The starting design was a 75-residue minibinder that laid two helices across a largely hydrophobic strand surface of its target, acyloxyacyl hydrolase from Ruegeria. All structures and binding effects described here were computed, not measured.

Target: MKALLTSVALLMAATSAQAQSVIFGAGYADFSNGNGNDQGVFSLEYQHRPFHEATRFSAGLGAALTVDTDGDTHVGAGLVGIYSFSDRWFAELSVMPGYFNASNGDNDLGGNFQIRSLLGLGYTLDSGNAISLAVTHKSNASTESFNPGVNALFLRYHLGF

Starting binder: MSESAAERAYRRRMKRFARRFLRKMGRIFLKRIEQYRRRRDDGDDDDDDYFNYLHDKIWLKAAELMLKGLDEDDD

The two are predicted to dock like this:
Amino acid sequence: MKALLTSVALLMAATSAQAQSVIFGAGYADFSNGNGNDQGVFSLEYQHRPFHEATRFSAGLGAALTVDTDGDTHVGAGLVGIYSFSDRWFAELSVMPGYFNASNGDNDLGGNFQIRSLLGLGYTLDSGNAISLAVTHKSNASTESFNPGVNALFLRYHLGF
Amino acid sequence: MSESAAERAYRRRMKRFARRFLRKMGRIFLKRIEQYRRRRDDGDDDDDDYFNYLHDKIWLKAAELMLKGLDEDDD
């Protein structure tokens, strides 16, 4: 009796503890300044367990690395919000100020400080993992005269643990 | 199962931090919007400026939604 109840409680706790995730993304980046090259892009993102969980909304900290095929990089961290509007579907919003390093002058975004914003739509799988489609925009904080921006579209896999 | 006083204090501090962070980001986007409007009023804007302006307005809305979500009671 006790062993079975303990096992059920641990299983229920384990399933509810899948609140943090690592997210793998692949997609396509579109540099708007006319001199930059459109490229493939990869992202690795970590979202820590939320510090706030309401009925349909959660908020937590996250960090992300983005690398494109030319070697341009952005490392950022910030706030992630998740709206769960059904048992499976969720919307994701995040804003992550960070550091951008251009691989060449053609991909220059007008400064190293870049804010990545993300809007996503995701679907939770039976495993508790998820897939999502996201658009991102990087631009500087209005501290540079040259601010072309870059948009990217990602397909993402969320591994919860 | 029960939440300790320390855990409640931690979550309150994190929510205050998140609100300040979102308001700071919102001020940055709002400043960029104002800079765009001045360039437009001077006839000195271009199409890339307008696209960035639209993105900044969308992200102000996103920040407002996140602030609203932080006002909901958590469990």

From binder helix 1, M14, K15 and A18 gathered around target F51, while F21 rested on target L79, V95 and P97. Helix 2 set H55 against target H137, W59 against target S117, and M66 against target F57, L79 and L93. The binder's tail ran alongside target H52, E53 and A54. Each variant was compared with the reference, the best design up to that point.

M66->K/E72->R made predicted binding much weaker. K66 kept target F57 but lost L79 and L93, and R72 let go of target A54. A charge probably suited the greasy patch around binder position 66 poorly.

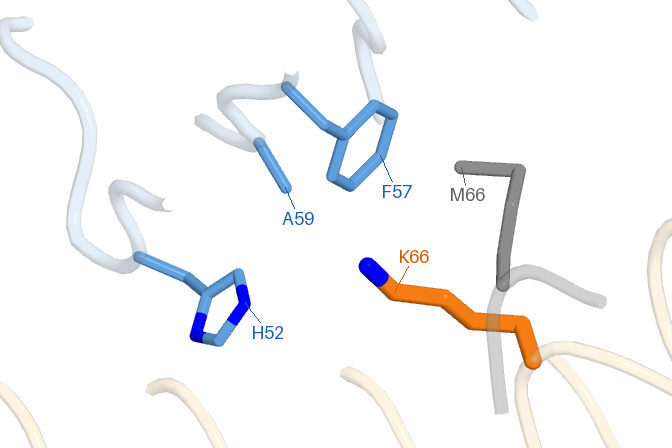
M66->K near target H52, F57 and A59, with the old binder laid onto the new pose (old side chain gray, new orange, target residues blue). Here and below, any dashes link polar atoms that lie close in one sampled model; some don't hold up in repeat predictions, and the text doesn't count them.

With K15->E/F21->N/F29->P/M66->L, predicted binding was far weaker, and the binder could not be placed reliably. Losing the F21 ring from target L79, V95 and P97 may have hurt, as may a proline inside helix 1.

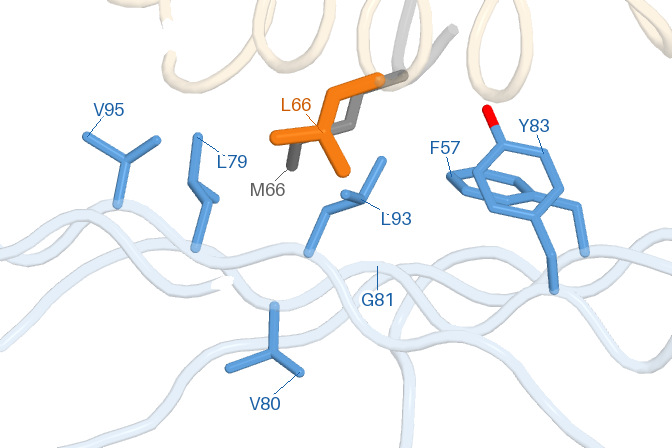
M66->L with target F57, L79 and L93.

R11->E/K15->M/M25->L/E72->F weakened predicted binding. M15 and L25 kept their predecessors' partners, E11 settled against target F51, and F72 reached target F57. Perhaps losses elsewhere outweighed this: binder L70 left F57, and binder R32 lost its hydrogen bond to target S139.

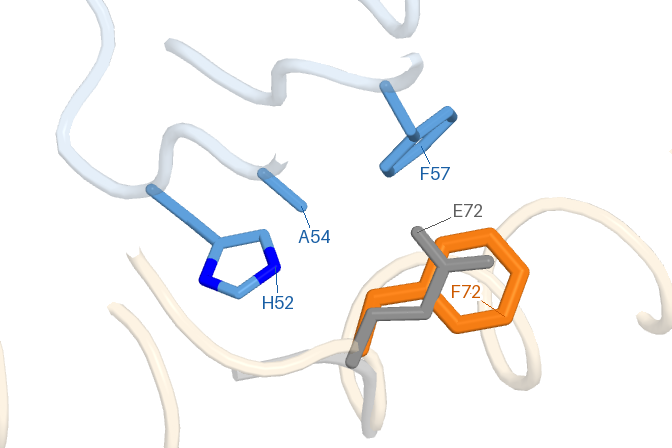
E72->F beside target H52, A54 and F57.

Predicted binding fell sharply with M25->Q/F29->L/L65->W/L70->V, leaving no trustworthy pose. In the reference, M25 had touched target V95, L65 target Y83, and L70 target H52 and F57. Changing polarity or size at all these sites may have spoiled the fit.

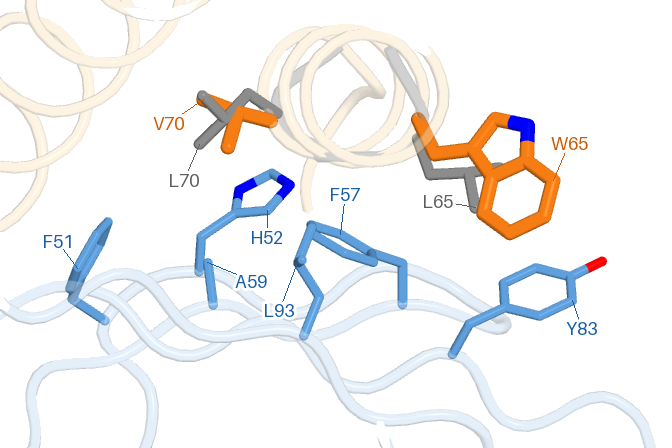
L70->V and L65->W near target H52, F57 and Y83.

M66->F/D75->N gave stronger predicted binding and became the reference. F66 kept the methionine's partners and added target A59, V80 and G81, while N75 gained a hydrogen bond to the backbone of target A54. Glycine has no side chain, so G81 plausibly left room for a flat ring, although either mutation could have supplied the gain.

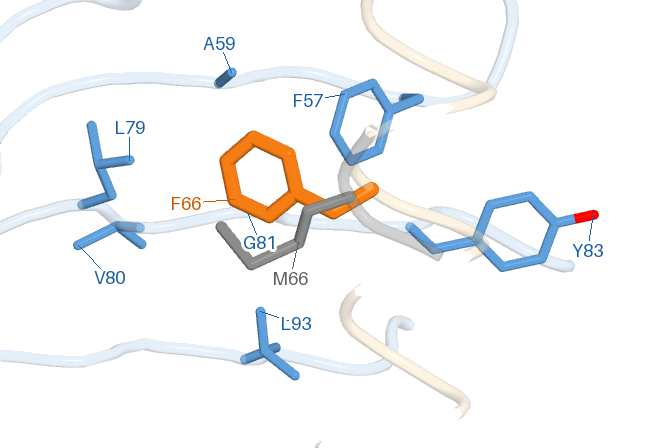
M66->F among target F57, A59, L79, V80, G81 and L93.

Y10->N/D48->E/A62->D/E72->I led to weaker predicted binding. E48 still held a negative charge near target D30, and D62 put a carboxylate against hydrophobic target L93, a likely penalty. Binder N75 also lost its hold on target A54.

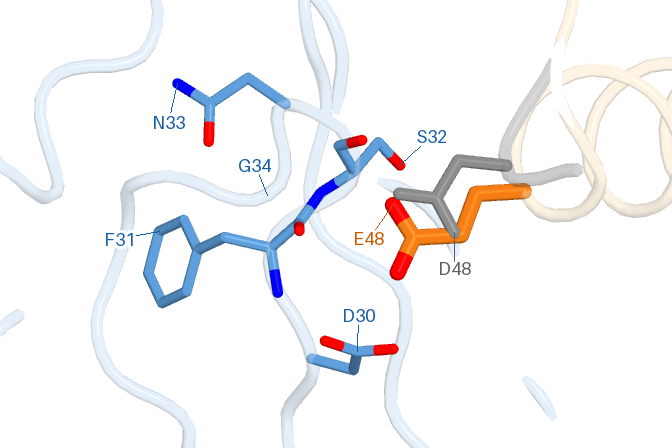
D48->E near target D30 and S32.

After H55->D/A63->G, predicted binding was much weaker and the pose uncertain. H55 had hydrogen-bonded to target S117 and lain against L119, V135, T136 and H137. A short, charged aspartate probably could not fill that site, and glycine may have loosened the helix.

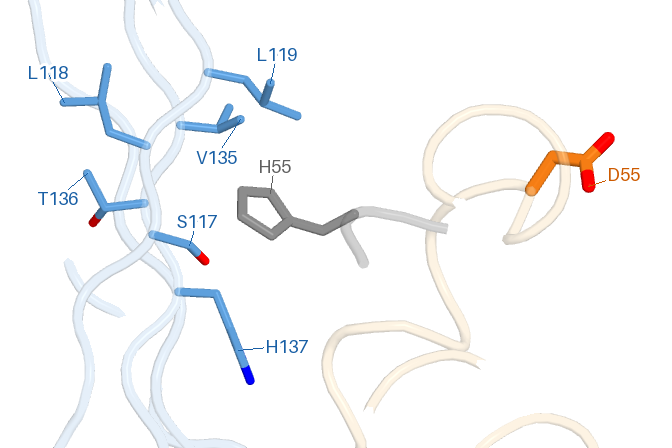
H55->D near target S117, L119, V135 and H137, with the variant laid onto the earlier design's pose.

D48->R/D73->P left predicted binding about the same and was not kept. R48 removed the like-charge pairing with target D30 and hydrogen-bonded to the backbone of target S32, while P73 only grazed the target. These contacts did not explain the absence of a gain.

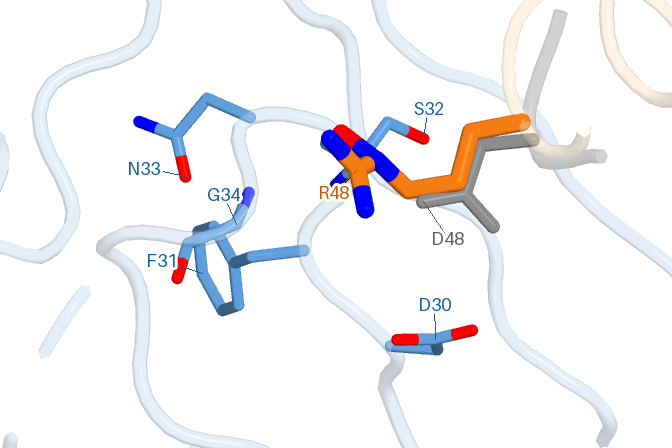
D48->R with target D30, S32 and N33.

F21->H/L22->R weakened predicted binding greatly. H21 lost target V95, and R22 scarcely reached target L79, on which the leucine had rested. Both mutations brought polar groups to a nonpolar surface, the likely problem.

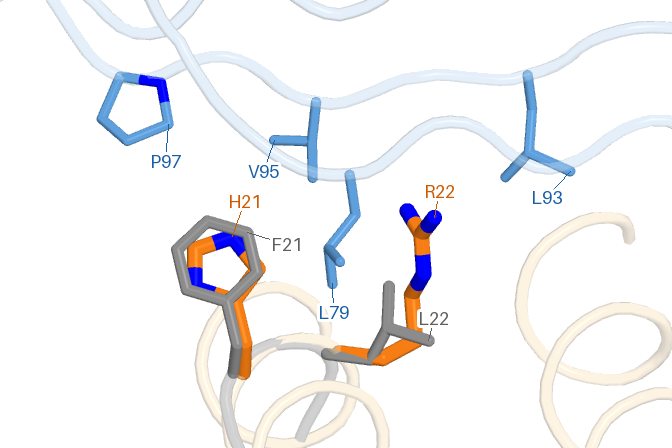
F21->H and L22->R facing target L79, V95 and P97.

For A18->N/N52->F/A63->S/D74->L, predicted binding was far weaker, with no dependable placement. Binder A18 had nestled against target F51 and L79, where an amide may fit poorly. The mutations also removed the side chains of binder N52, which had hydrogen-bonded to target H137 and N151, and D74, which had bonded to target H52.

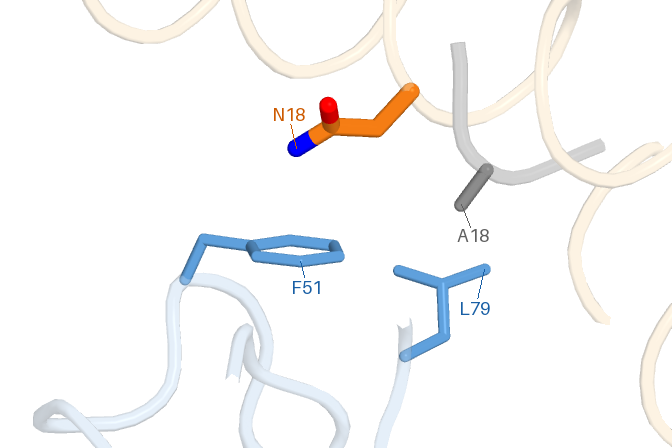
A18->N near target F51 and L79, with the variant laid onto the earlier design's pose.

M14->R/F21->W/D48->Y/A63->Y also produced much weaker predicted binding. R14 lost target L61, Y48 left the interface, and W21 kept only target L79, despite its larger ring. Y63 reached target V95 and S117, but its bulk may have unsettled nearby packing.

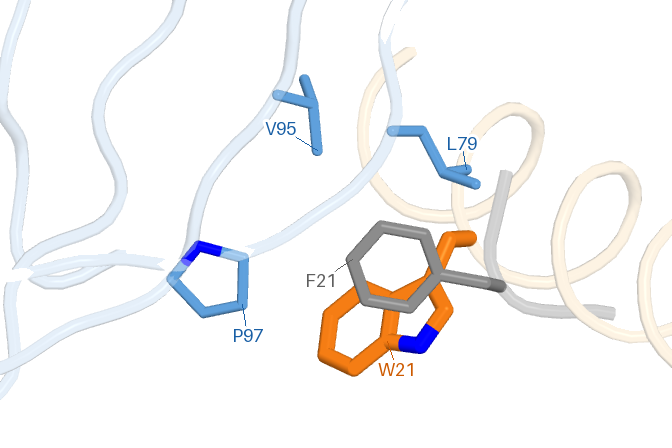
F21->W with target L79, V95 and P97.

Predicted binding grew stronger with K15->R/H55->F, which was carried forward. R15 touched target F51 and H52, just as the lysine had. F55 gave up the hydrogen bond to target S117 but added L118 while retaining L119, V135 and H137. This suggested that nonpolar packing mattered more here than that bond, though the mutations were not tested separately.

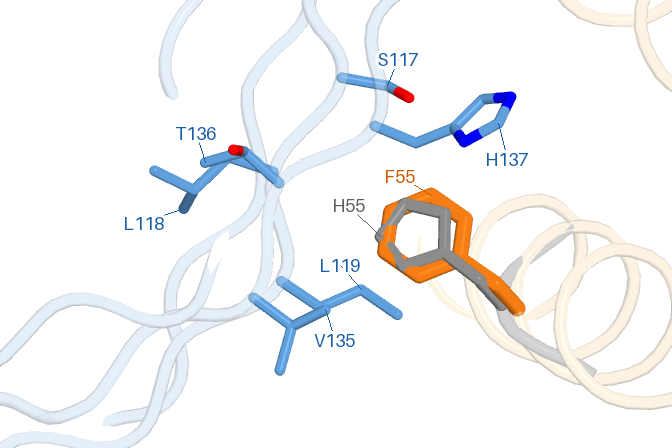
H55->F against target S117, L118, L119, V135 and H137.

D42->A/W59->F made no clear difference to predicted binding, so the reference stood. Binder position 42 stayed out of contact. F59 lost target V95 and the hydrogen bond to the backbone of target S94, yet still covered L93, S117 and L119, which apparently sufficed.

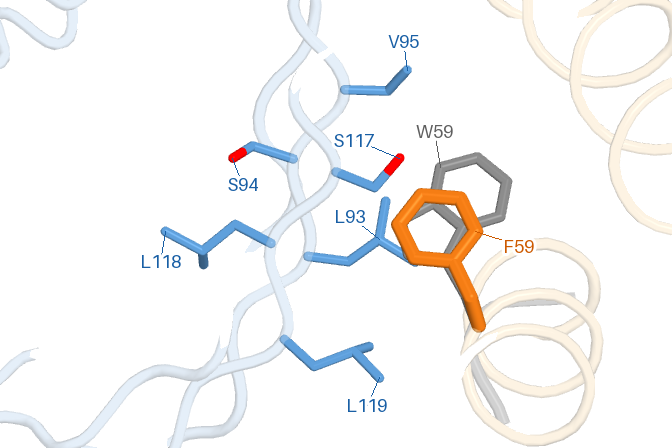
W59->F over target L93, S94, S117 and L119.

With E7->Q/N52->D, predicted binding was essentially unchanged, and neither mutation was adopted. Binder residue 7 made no lasting contact in either form. D52 touched target H137 and preserved the hydrogen bond to target N151, which may explain the tolerance.

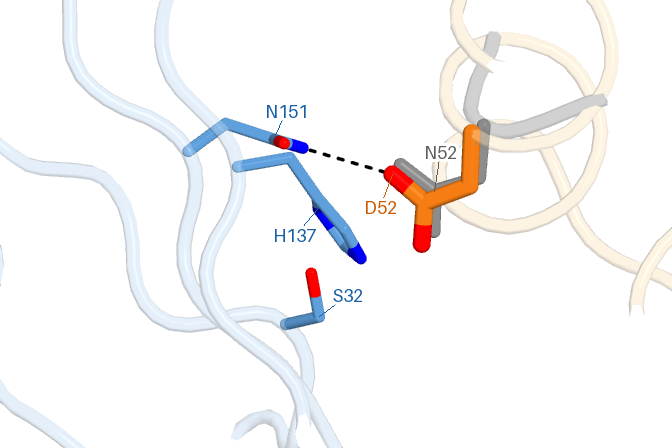
N52->D beside target H137 and N151.

E3->P/D48->R/D56->H/D73->P strengthened predicted binding and became the reference. R48 formed a salt bridge with target D30 and hydrogen bonds to the backbone of target F31 and S32. H56 newly leaned on target H137, binder E7 paired with target R49, and the prolines made little or no contact. Because D48->R/D73->P had been neutral earlier, the gain may have depended on the accompanying mutations or the changed reference.

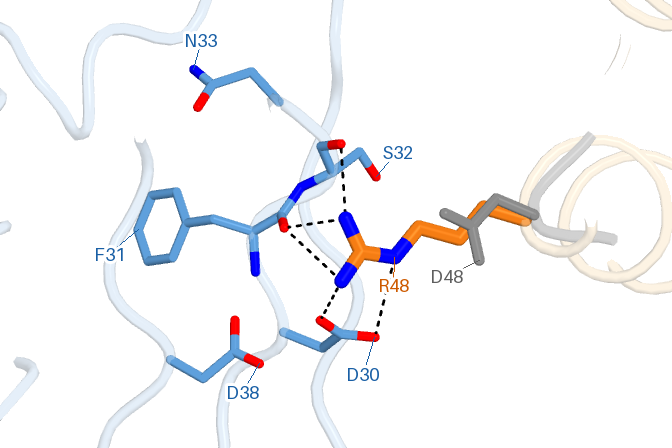
D48->R with target D30, F31 and S32.

I28->R/F55->L/F66->W/P73->F left predicted binding far weaker. R28 lost target A141, F73 made no stable contact, and L55 retained only target V135 from the ring's broad footprint. W66 stayed in its patch, trading target A59 for L79, so the contacts pointed more toward binder positions 28 and 55.

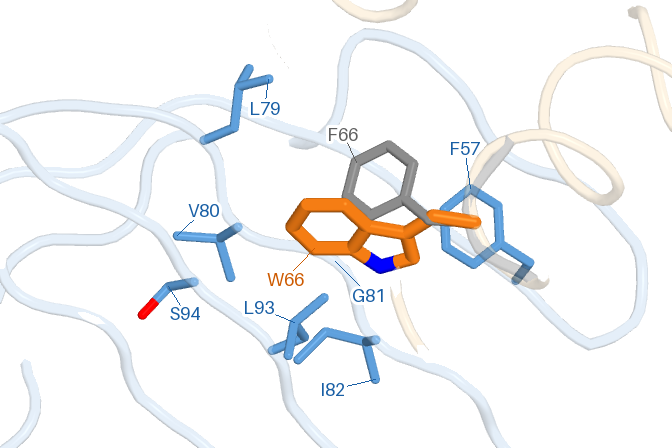
F66->W among target F57, L79, G81 and L93.

Predicted binding held roughly steady with D49->A/W59->F, and the reference was retained. Binder position 49 remained off the interface. F59 again gave up the hydrogen bond to target S94 while covering L93, V95, S117 and L119, further evidence that this bond was dispensable.

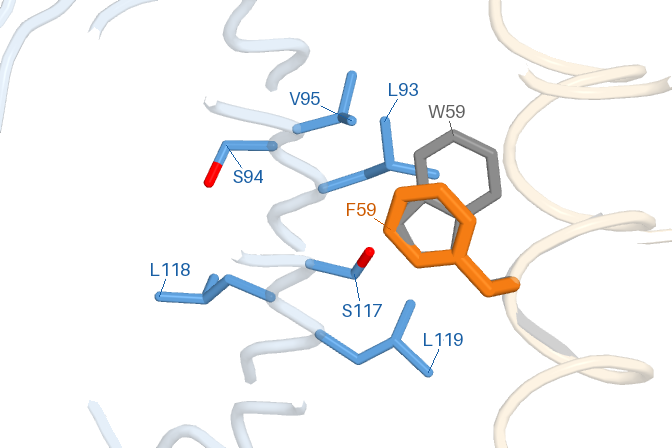
W59->F with target L93, V95, S117 and L119.

A18->L/L22->F/R32->K/F66->M brought much weaker predicted binding. L18 kept the alanine's partners, K32 remained marginal, and F22 spread to target L93 and V95, but M66 lost target A59 and V80. Larger side chains on helix 1 may have crowded the interface while the methionine filled its patch less well.

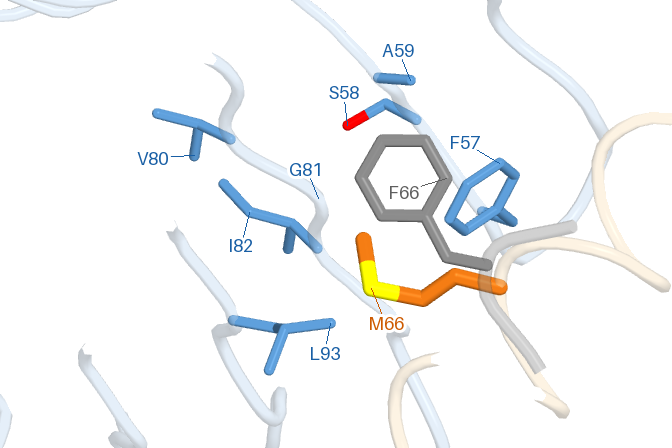
F66->M near target F57, A59, V80, G81 and L93.

The best design overall carried E3->P/K15->R/D48->R/H55->F/D56->H/M66->F/D73->P/D75->N. Its interface was modelled with confidence, and its predicted binding was far stronger than that of the start.

Final binder: MSPSAAERAYRRRMRRFARRFLRKMGRIFLKRIEQYRRRRDDGDDDDRDYFNYLFHKIWLKAAELFLKGLDEPDN

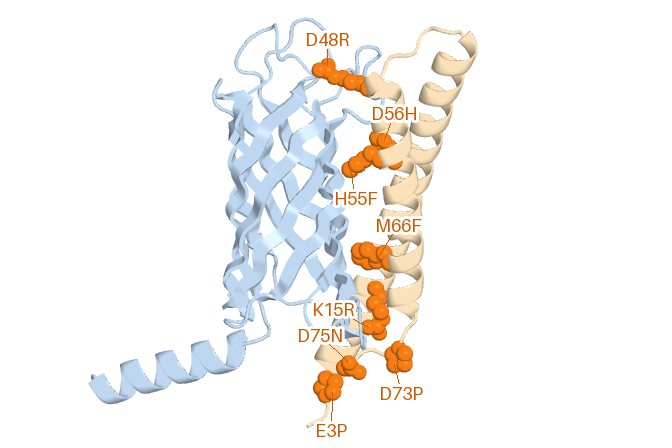
The whole final complex, with the target pale blue, the binder pale orange and side chains that differ from the start as orange spheres.

The predictions favored a row of aromatic rings on binder helix 2: phenylalanine at 55 over target L119, V135 and H137, tryptophan or phenylalanine at 59 over target L93 and S117, and phenylalanine at 66 over target F57 and G81. On helix 1, they favored retaining M14, a small A18, F21 and L22 along the nonpolar surface of target F51, L79 and V95. Polar residues suited the rim, with binder R48 facing target D30, asparagine or aspartate at binder 52 bonding to target N151, and binder H56 beside target H137.

Since mutations came in groups, these preferences were inferences. The changes to avoid were those that accompanied weaker predicted binding: charged or polar groups on the hydrophobic face, loss of the ring at binder position 21, 55 or 66, extra bulk at 18, 21 or 22, and proline or glycine introduced within the helices.